A tyrosine stands out on one helix of this target, a bacterial family 3 solute-binding protein, with a hydrophobic patch beside it and arginines nearby. The starting design, an 89-residue minibinder, laid two helices across that patch and ran an acidic loop along the neighboring surface. All complexes here were computer models, and the binding outcomes were predicted from them, not measured.

Target sequence: MKHTVFAVLLILSSFSCLAKSYYFVGSHFPAILEQDQQGTVVGLGADIAHEICRRLGHELVIDIMPLKRALKMVEQGHADAIIGPYKSPMRQQYMQFSDLPFYEDPIVFYTKKNNDVTWVGNFASLRKDIIGTIRGWNYGPEFKRNETSLSLSEVGNVRASFLQLMYNRVDLILTHPRAAKPVIDSLDIADKVIMLSPPVTINQGYYGFSKQRELDEFIDAFNAEFQKMLINGDIVELNSKYGLNFVAH

Starting binder: MSKEKEDALFDLILKLAENNDDDEEDGEEPEPPTIASQVIDIAFIFLREGFYEEAEKLFEAYKKNLEAAEEVLEDAKRWLKERKKRKKK

Predicted complex (target, then binder):
Amino acid sequence: MKHTVFAVLLILSSFSCLAKSYYFVGSHFPAILEQDQQGTVVGLGADIAHEICRRLGHELVIDIMPLKRALKMVEQGHADAIIGPYKSPMRQQYMQFSDLPFYEDPIVFYTKKNNDVTWVGNFASLRKDIIGTIRGWNYGPEFKRNETSLSLSEVGNVRASFLQLMYNRVDLILTHPRAAKPVIDSLDIADKVIMLSPPVTINQGYYGFSKQRELDEFIDAFNAEFQKMLINGDIVELNSKYGLNFVAH
Amino acid sequence: MSKEKEDALFDLILKLAENNDDDEEDGEEPEPPTIASQVIDIAFIFLREGFYEEAEKLFEAYKKNLEAAEEVLEDAKRWLKERKKRKKK
């Protein structure tokens, strides 16, 4: 009688101690993190986080806000994690990144159809071309090593970069397909531009966990569940739900 | 001259397209659609098609206020949609 009662109490106590509520933040990002018309937060980044927390027996709240605010929330310990940041040495000072990325943004050149531009991965071929760049973007170490030998025209955003291209102010521009597609569509220039290969670099997006909160056990469990979802094909299935095709290793 | 007007209008489009220079975003947050971004995109389409007066009207409405811009935007979108249907037949 007494041993049975103690066993029941221990089980109930253990369950109560394991359940927690977590708060994630992130910026608007079509297919990754957005609100539907009912105000529900949806997207690949939301779905992965919700499923992991469900499997771990945790509650999760996700709020969408501007990227600078979301980064600051994690830096200050006001949120447990941010969904989708690129990894950088500066950010690693205040957040711990998930073991694996959950999406990729290949940085590629775009040019106008029939422009006489040669790109096969060698910046020497671009010495006489004007390259449109975006202020504050990281184009990786190979671009950094070559940038002083290149002719660059810097603008503030992807839209401005494509406008420069269309008006022949630059010969080619650097961005990634996720940022480019909505601009190409809204400017109605899909039949006038082409994407070049190979990529200059590949930016990877992660979950970033605040170092100002005691999350070590949660982070370990989160990473383990993500790995299970990857192995079992759950990540591929979630990608398909949103018309995406990301593969993490 | 038509070319001079086209170049001046394009410079306005590009100036309006410029983002906040204090932002350290690294491409993680693609631009959301805004009234400003729609004005830019439709003004570019007007300019490309040679509709300089329509582009100017759109900029003037945007300079006045967002409500005026929104009204002109909706008319412009409808007009371009109907024009696109005629071109496809």

Every mutation was in the binder and was made on the running best.

## Round 1: E6Y, F10E, N19R

E6Y, F10E and N19R together left predicted binding about the same. All lay in helix 1. Y6 lost the glutamate's hold on target Y167, while E10 gave up target L163, kept Y167 and formed a salt bridge with R169. Position 19 made no steady contact either way. Binder L14 picked up target L163 and Y167, which may have offset the losses. The starting design stayed in place.

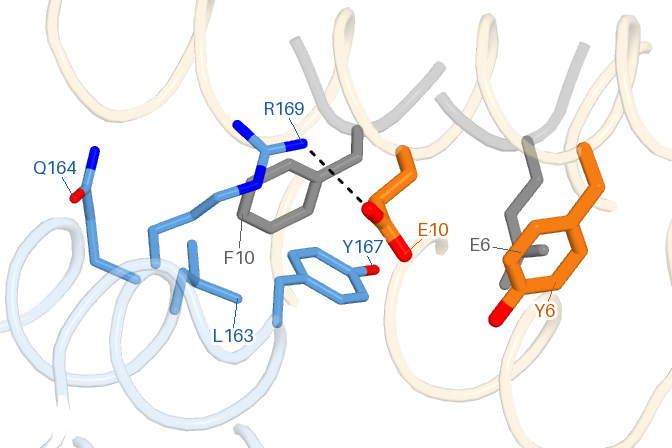
F10E and E6Y near target L163, Y167 and R169, with old side chains gray, new ones orange and target residues blue. These views use one predicted model apiece and draw its polar contacts as dashes; only those that persist from model to model count as bonds in the text.

## Round 2: F10Y, E18K, E28P

F10Y, E18K and E28P gave a far poorer predicted binder and were dropped. Y10 retained only target Y167. Reversing the charge at 18 removed a salt bridge to target R135 and a hydrogen bond to the G156 backbone. In the loop, E28 had packed against target L67 and Y86 and paired with R91, whereas proline only touched F29. Losing acids beside arginines was plausibly costly, though no single mutation could be blamed.

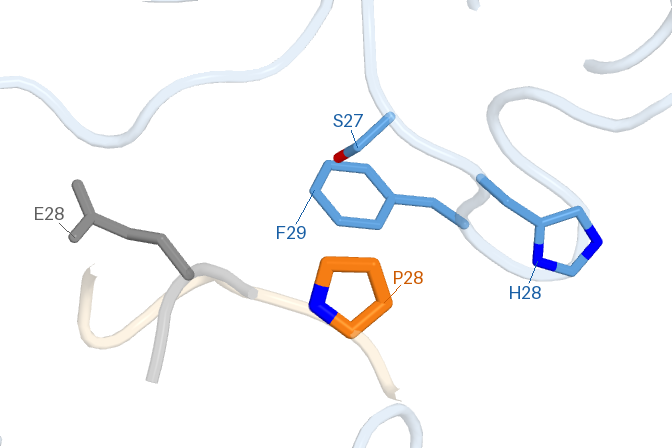
E28P beside target S27, H28 and F29, with the old binder superimposed on the new pose.

## Round 3: S37E

S37E was computed to be neutral and was not kept. This helix 2 serine had only grazed target R159, and glutamate formed a salt bridge with it. However, the binder's loop shifted and lost hydrogen bonds to target N138 and H176. R159 also already had a partner in binder D41, so another acid may have added little.

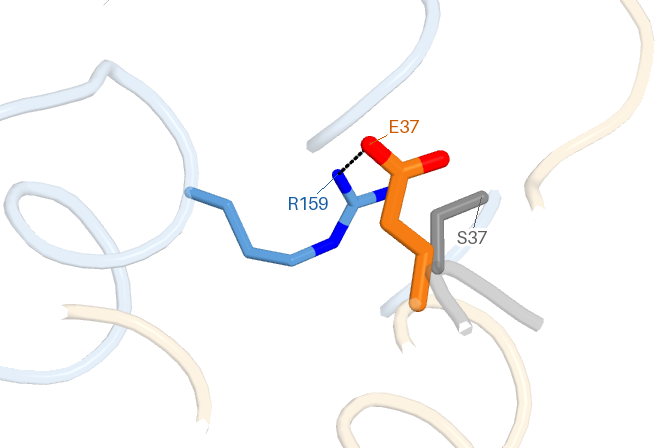
S37E next to target R159.

## Round 4: G27P

With G27P, the design was expected to be a stronger binder, and it became the running best. The loop glycine had offered just a backbone hydrogen bond to target H176. Proline kept that, added one to Y86 and packed against Y86 and W137. Binder D26 let go of target Y86 and N138, while E25 engaged W137, N157 and V158. Proline's ring suits aromatic neighbors, and its restricted backbone probably helped organize the loop.

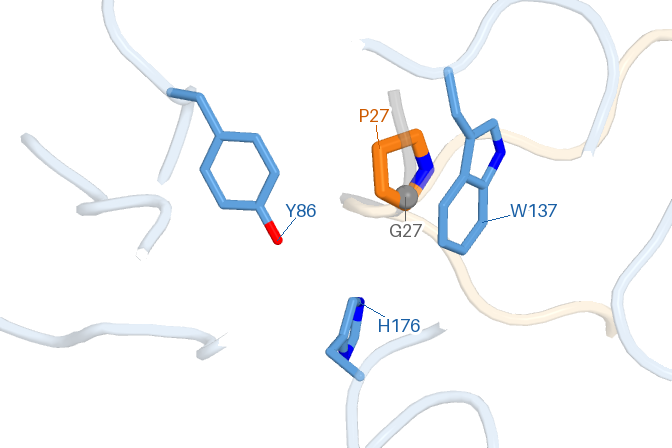
G27P among target Y86, W137 and H176.

## Round 5: E25Y

E25Y was computed to be unfavorable, so glutamate stayed. Tyrosine packed against target W137 and V158, but lost the hydrogen bonds to W137 and the V158 backbone, along with the N157 contact. Aromatic packing apparently could not replace this polar anchoring of the loop.

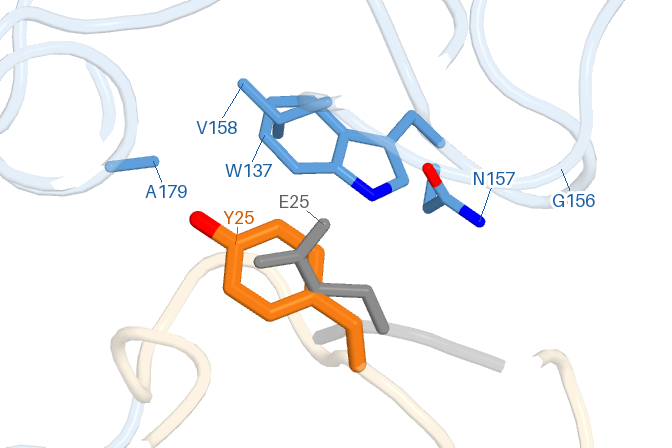
E25Y with target W137, N157 and V158.

## Round 6: I45H

A weaker binder was predicted for I45H, which was discarded. The helix 2 isoleucine had rested on target L187. Histidine still did, and added a hydrogen bond to the S186 backbone, but binder K84 lost its salt bridge to target D188. That loss, or a polar ring's poorer match to leucine, could explain the decline.

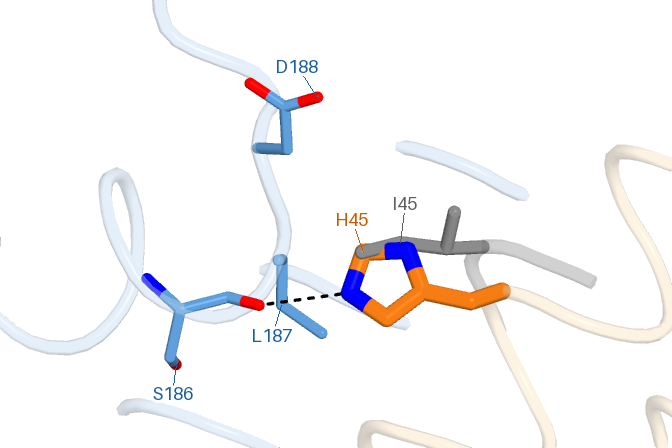
I45H beside target S186, L187 and D188.

## Round 7: D41W

D41W was computed to be strongly unfavorable and was rejected. In helix 2, D41 had formed a salt bridge with target R159, hydrogen-bonded to S186 and packed against L187. The mutant could not be placed reliably on the target, so its contacts were unknown. Tryptophan was probably too bulky for this polar spot.

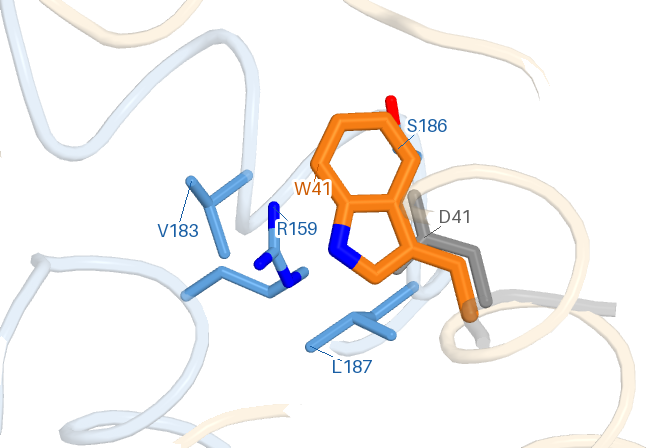
D41W near target R159, S186 and L187.

## Round 8: E28D

The design carrying E28D was expected to be a much weaker binder, so E28 remained. Aspartate preserved the salt bridge to target R91 and the hydrogen bond to the Y86 backbone, and gained a backbone bond to R178. It no longer packed against L67 or P85. Charge alone seemed insufficient: glutamate's extra methylene likely let it reach the arginine while lying against those nonpolar residues.

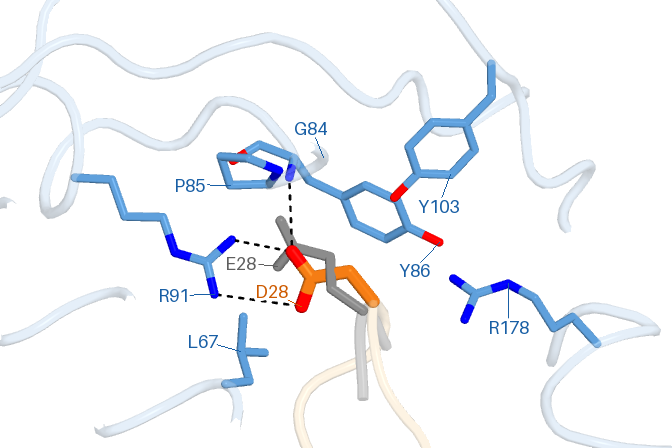
E28D among target L67, P85, Y86, R91 and R178.

## Round 9: A17V, D41H, R48E

Combining A17V, D41H and R48E produced a much poorer predicted binder, which was set aside. No trustworthy pose emerged. Previously, A17 in helix 1 had sat against target A160, D41 had paired with R159, and R48 in helix 2 had paired with D188. Crowding at 17 or 41, or an acid facing D188, could each have contributed.

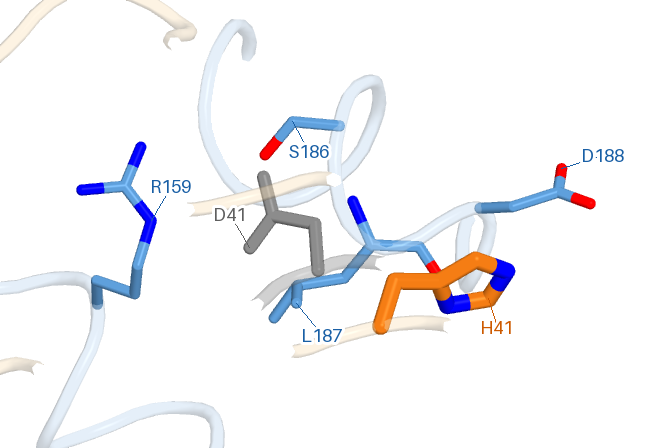
D41H near target R159, S186, L187 and D188.

## Round 10: E18D, E29T, R48M

Predicted binding barely moved with E18D, E29T and R48M, and none was retained. D18 kept target V155 and hydrogen-bonded to the G156 backbone. In the loop, T29 exchanged a hydrogen bond to the target L67 backbone for bonds to S27 and the H28 backbone. M48 lost the links to target L187 and D188 and packed on Y167 instead. The R48 salt bridge was thus dispensable in this combination.

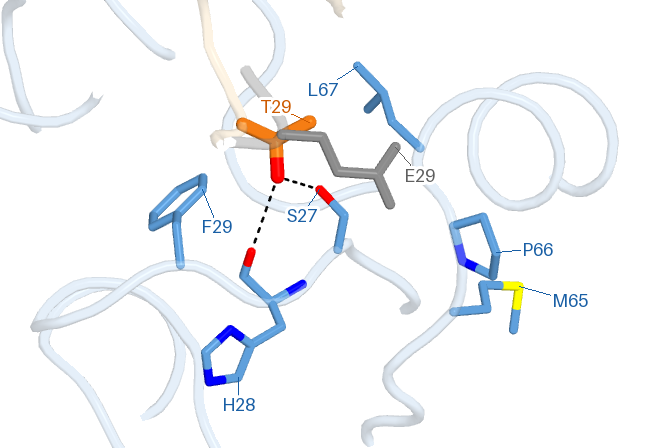
E29T beside target S27, H28, F29 and L67.

## Round 11: D41S, R48A, L66D

D41S, R48A and L66D were neutral overall in the prediction, leaving the running best unchanged. Serine lost the salt bridge but hydrogen-bonded to both target R159 and S186. A48 made no steady contact, and neither residue at 66, in helix 4, did. Set against tryptophan's result, this suggested that a small polar group mattered more at 41 than charge.

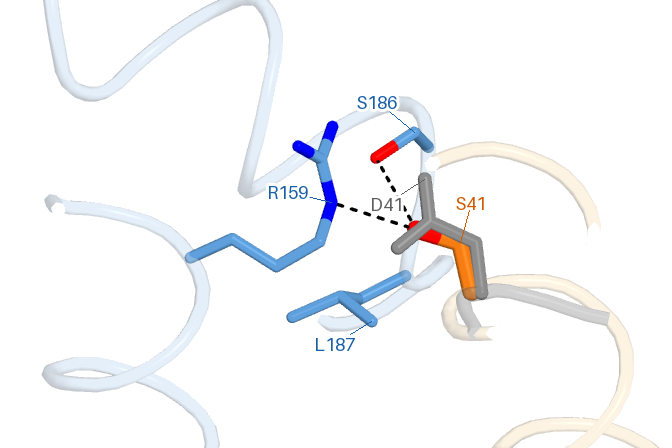
D41S with target R159, S186 and L187.

## Round 12: E6L, F44N, K84R

E6L, F44N and K84R made a far weaker predicted binder and went no further. The modeled placement was too uncertain to interpret. E6 had hydrogen-bonded to target Y167, and K84 in helix 4 had paired with D188. F44 in helix 2 had covered target L163, M166, Y167, L187 and I189. Putting a small polar amide on that hydrophobic patch was the likeliest cause, though it was not tested alone.

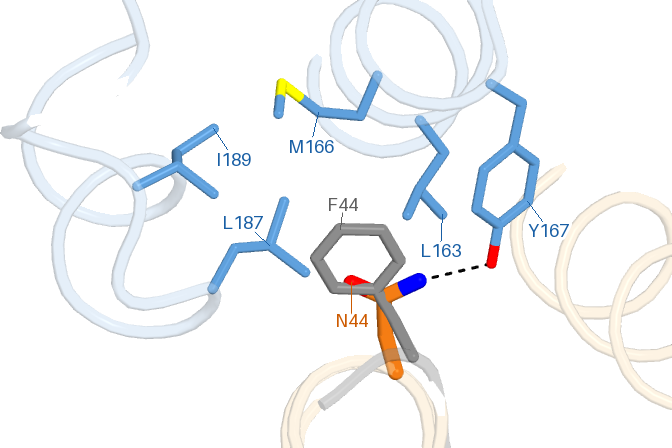
F44N near target L163, M166, Y167, L187 and I189.

## Round 13: P27G, D41S, L80I

The set P27G, D41S and L80I was computed to be unfavorable and was not adopted. Glycine kept the backbone hydrogen bonds to target Y86 and H176 but lost the aromatic packing, and binder E25 lost its bonds to W137 and V158. S41 behaved as before, and position 80 in helix 4 made no steady contact. The loop changes largely reversed round 4, pointing toward the missing proline.

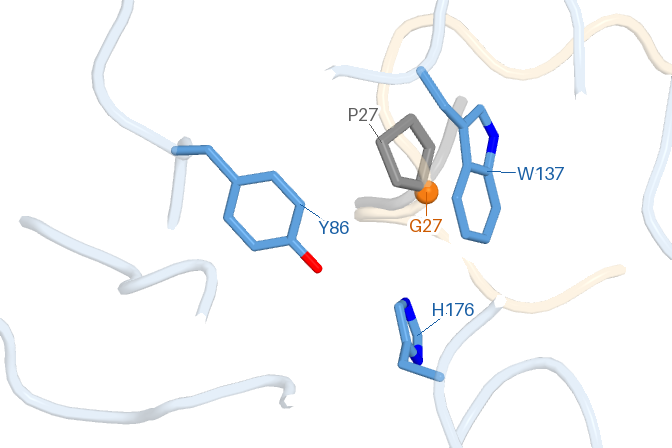
P27G among target Y86, W137 and H176.

## Round 14: E29Y, F44V, R48Q

With E29Y, F44V and R48Q, a much weaker binder was expected, and the set was abandoned. The model settled on no dependable pose. E29 had contacted target S27 and L67. Since position 48 had tolerated other replacements, suspicion fell on tyrosine crowding that loop site, or on valine being too small to cover F44's patch.

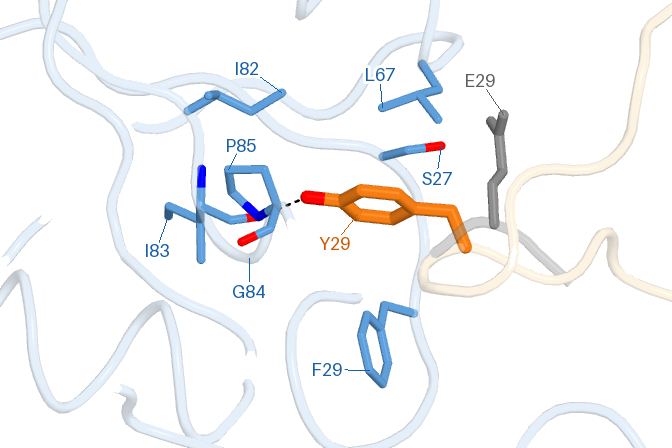
E29Y near target S27, F29 and L67.

## Round 15: F10I, D21Q, V72Y

F10I, D21Q and V72Y yielded a better predicted binder, which became the running best. I10 touched only target Y167, while binder L14 gained L163, Y167 and R169. Neither loop position 21 nor helix 4 position 72 made steady contact before or after. Helix 1 may have seated better, but L14 made similar gains in rounds 1 and 2 without improvement, so the contacts did not explain the result.

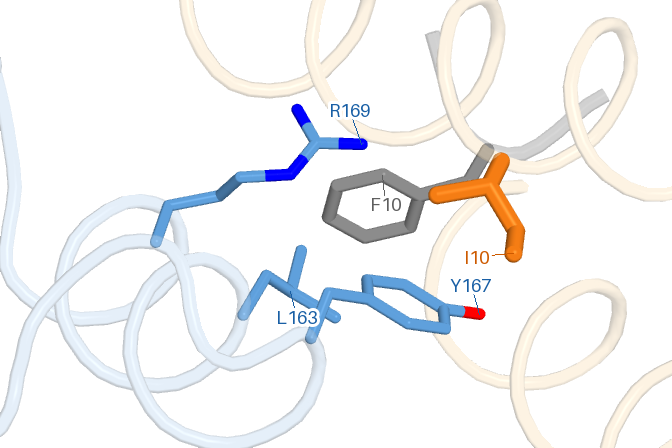
F10I beside target L163, Y167 and R169.

## What the predictions favored

The best design overall carried G27P, F10I, D21Q and V72Y. It had a confidently modeled interface and was expected to be a stronger binder than the start.

Final binder: MSKEKEDALIDLILKLAENNQDDEEDPEEPEPPTIASQVIDIAFIFLREGFYEEAEKLFEAYKKNLEAAEEYLEDAKRWLKERKKRKKK

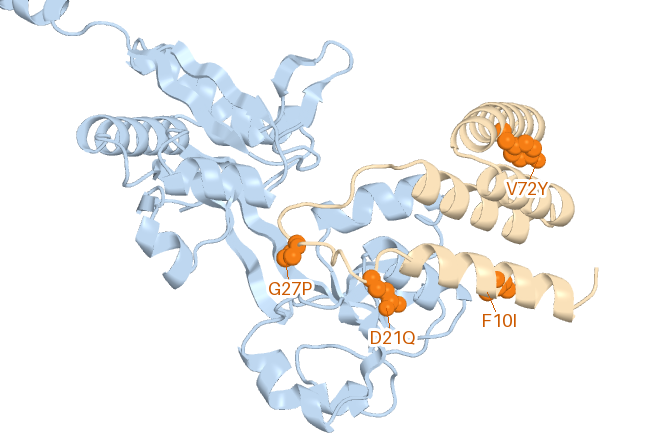
The final complex, with the target pale blue, the binder pale orange and side chains that differ from the start as orange spheres.

In the binder's loop, the predictions favored proline at 27 against target Y86 and W137, glutamate at 25 for hydrogen bonding, and full-length glutamate at 28 to span L67, P85 and R91. On the helices, they favored a large hydrophobe at 44 over the target's L163, M166, Y167, L187 and I189 patch, supported by nonpolar residues at 10, 14 and 45. Binder position 41 suited a small polar residue facing target R159 and S186, while 48 was forgiving.

The changes to avoid were tyrosine at 25, a shorter acid at 28, bulk at 41, histidine at 45 and, less certainly, anything small at 44. An added salt bridge or hydrogen bond did not by itself ensure stronger predicted binding.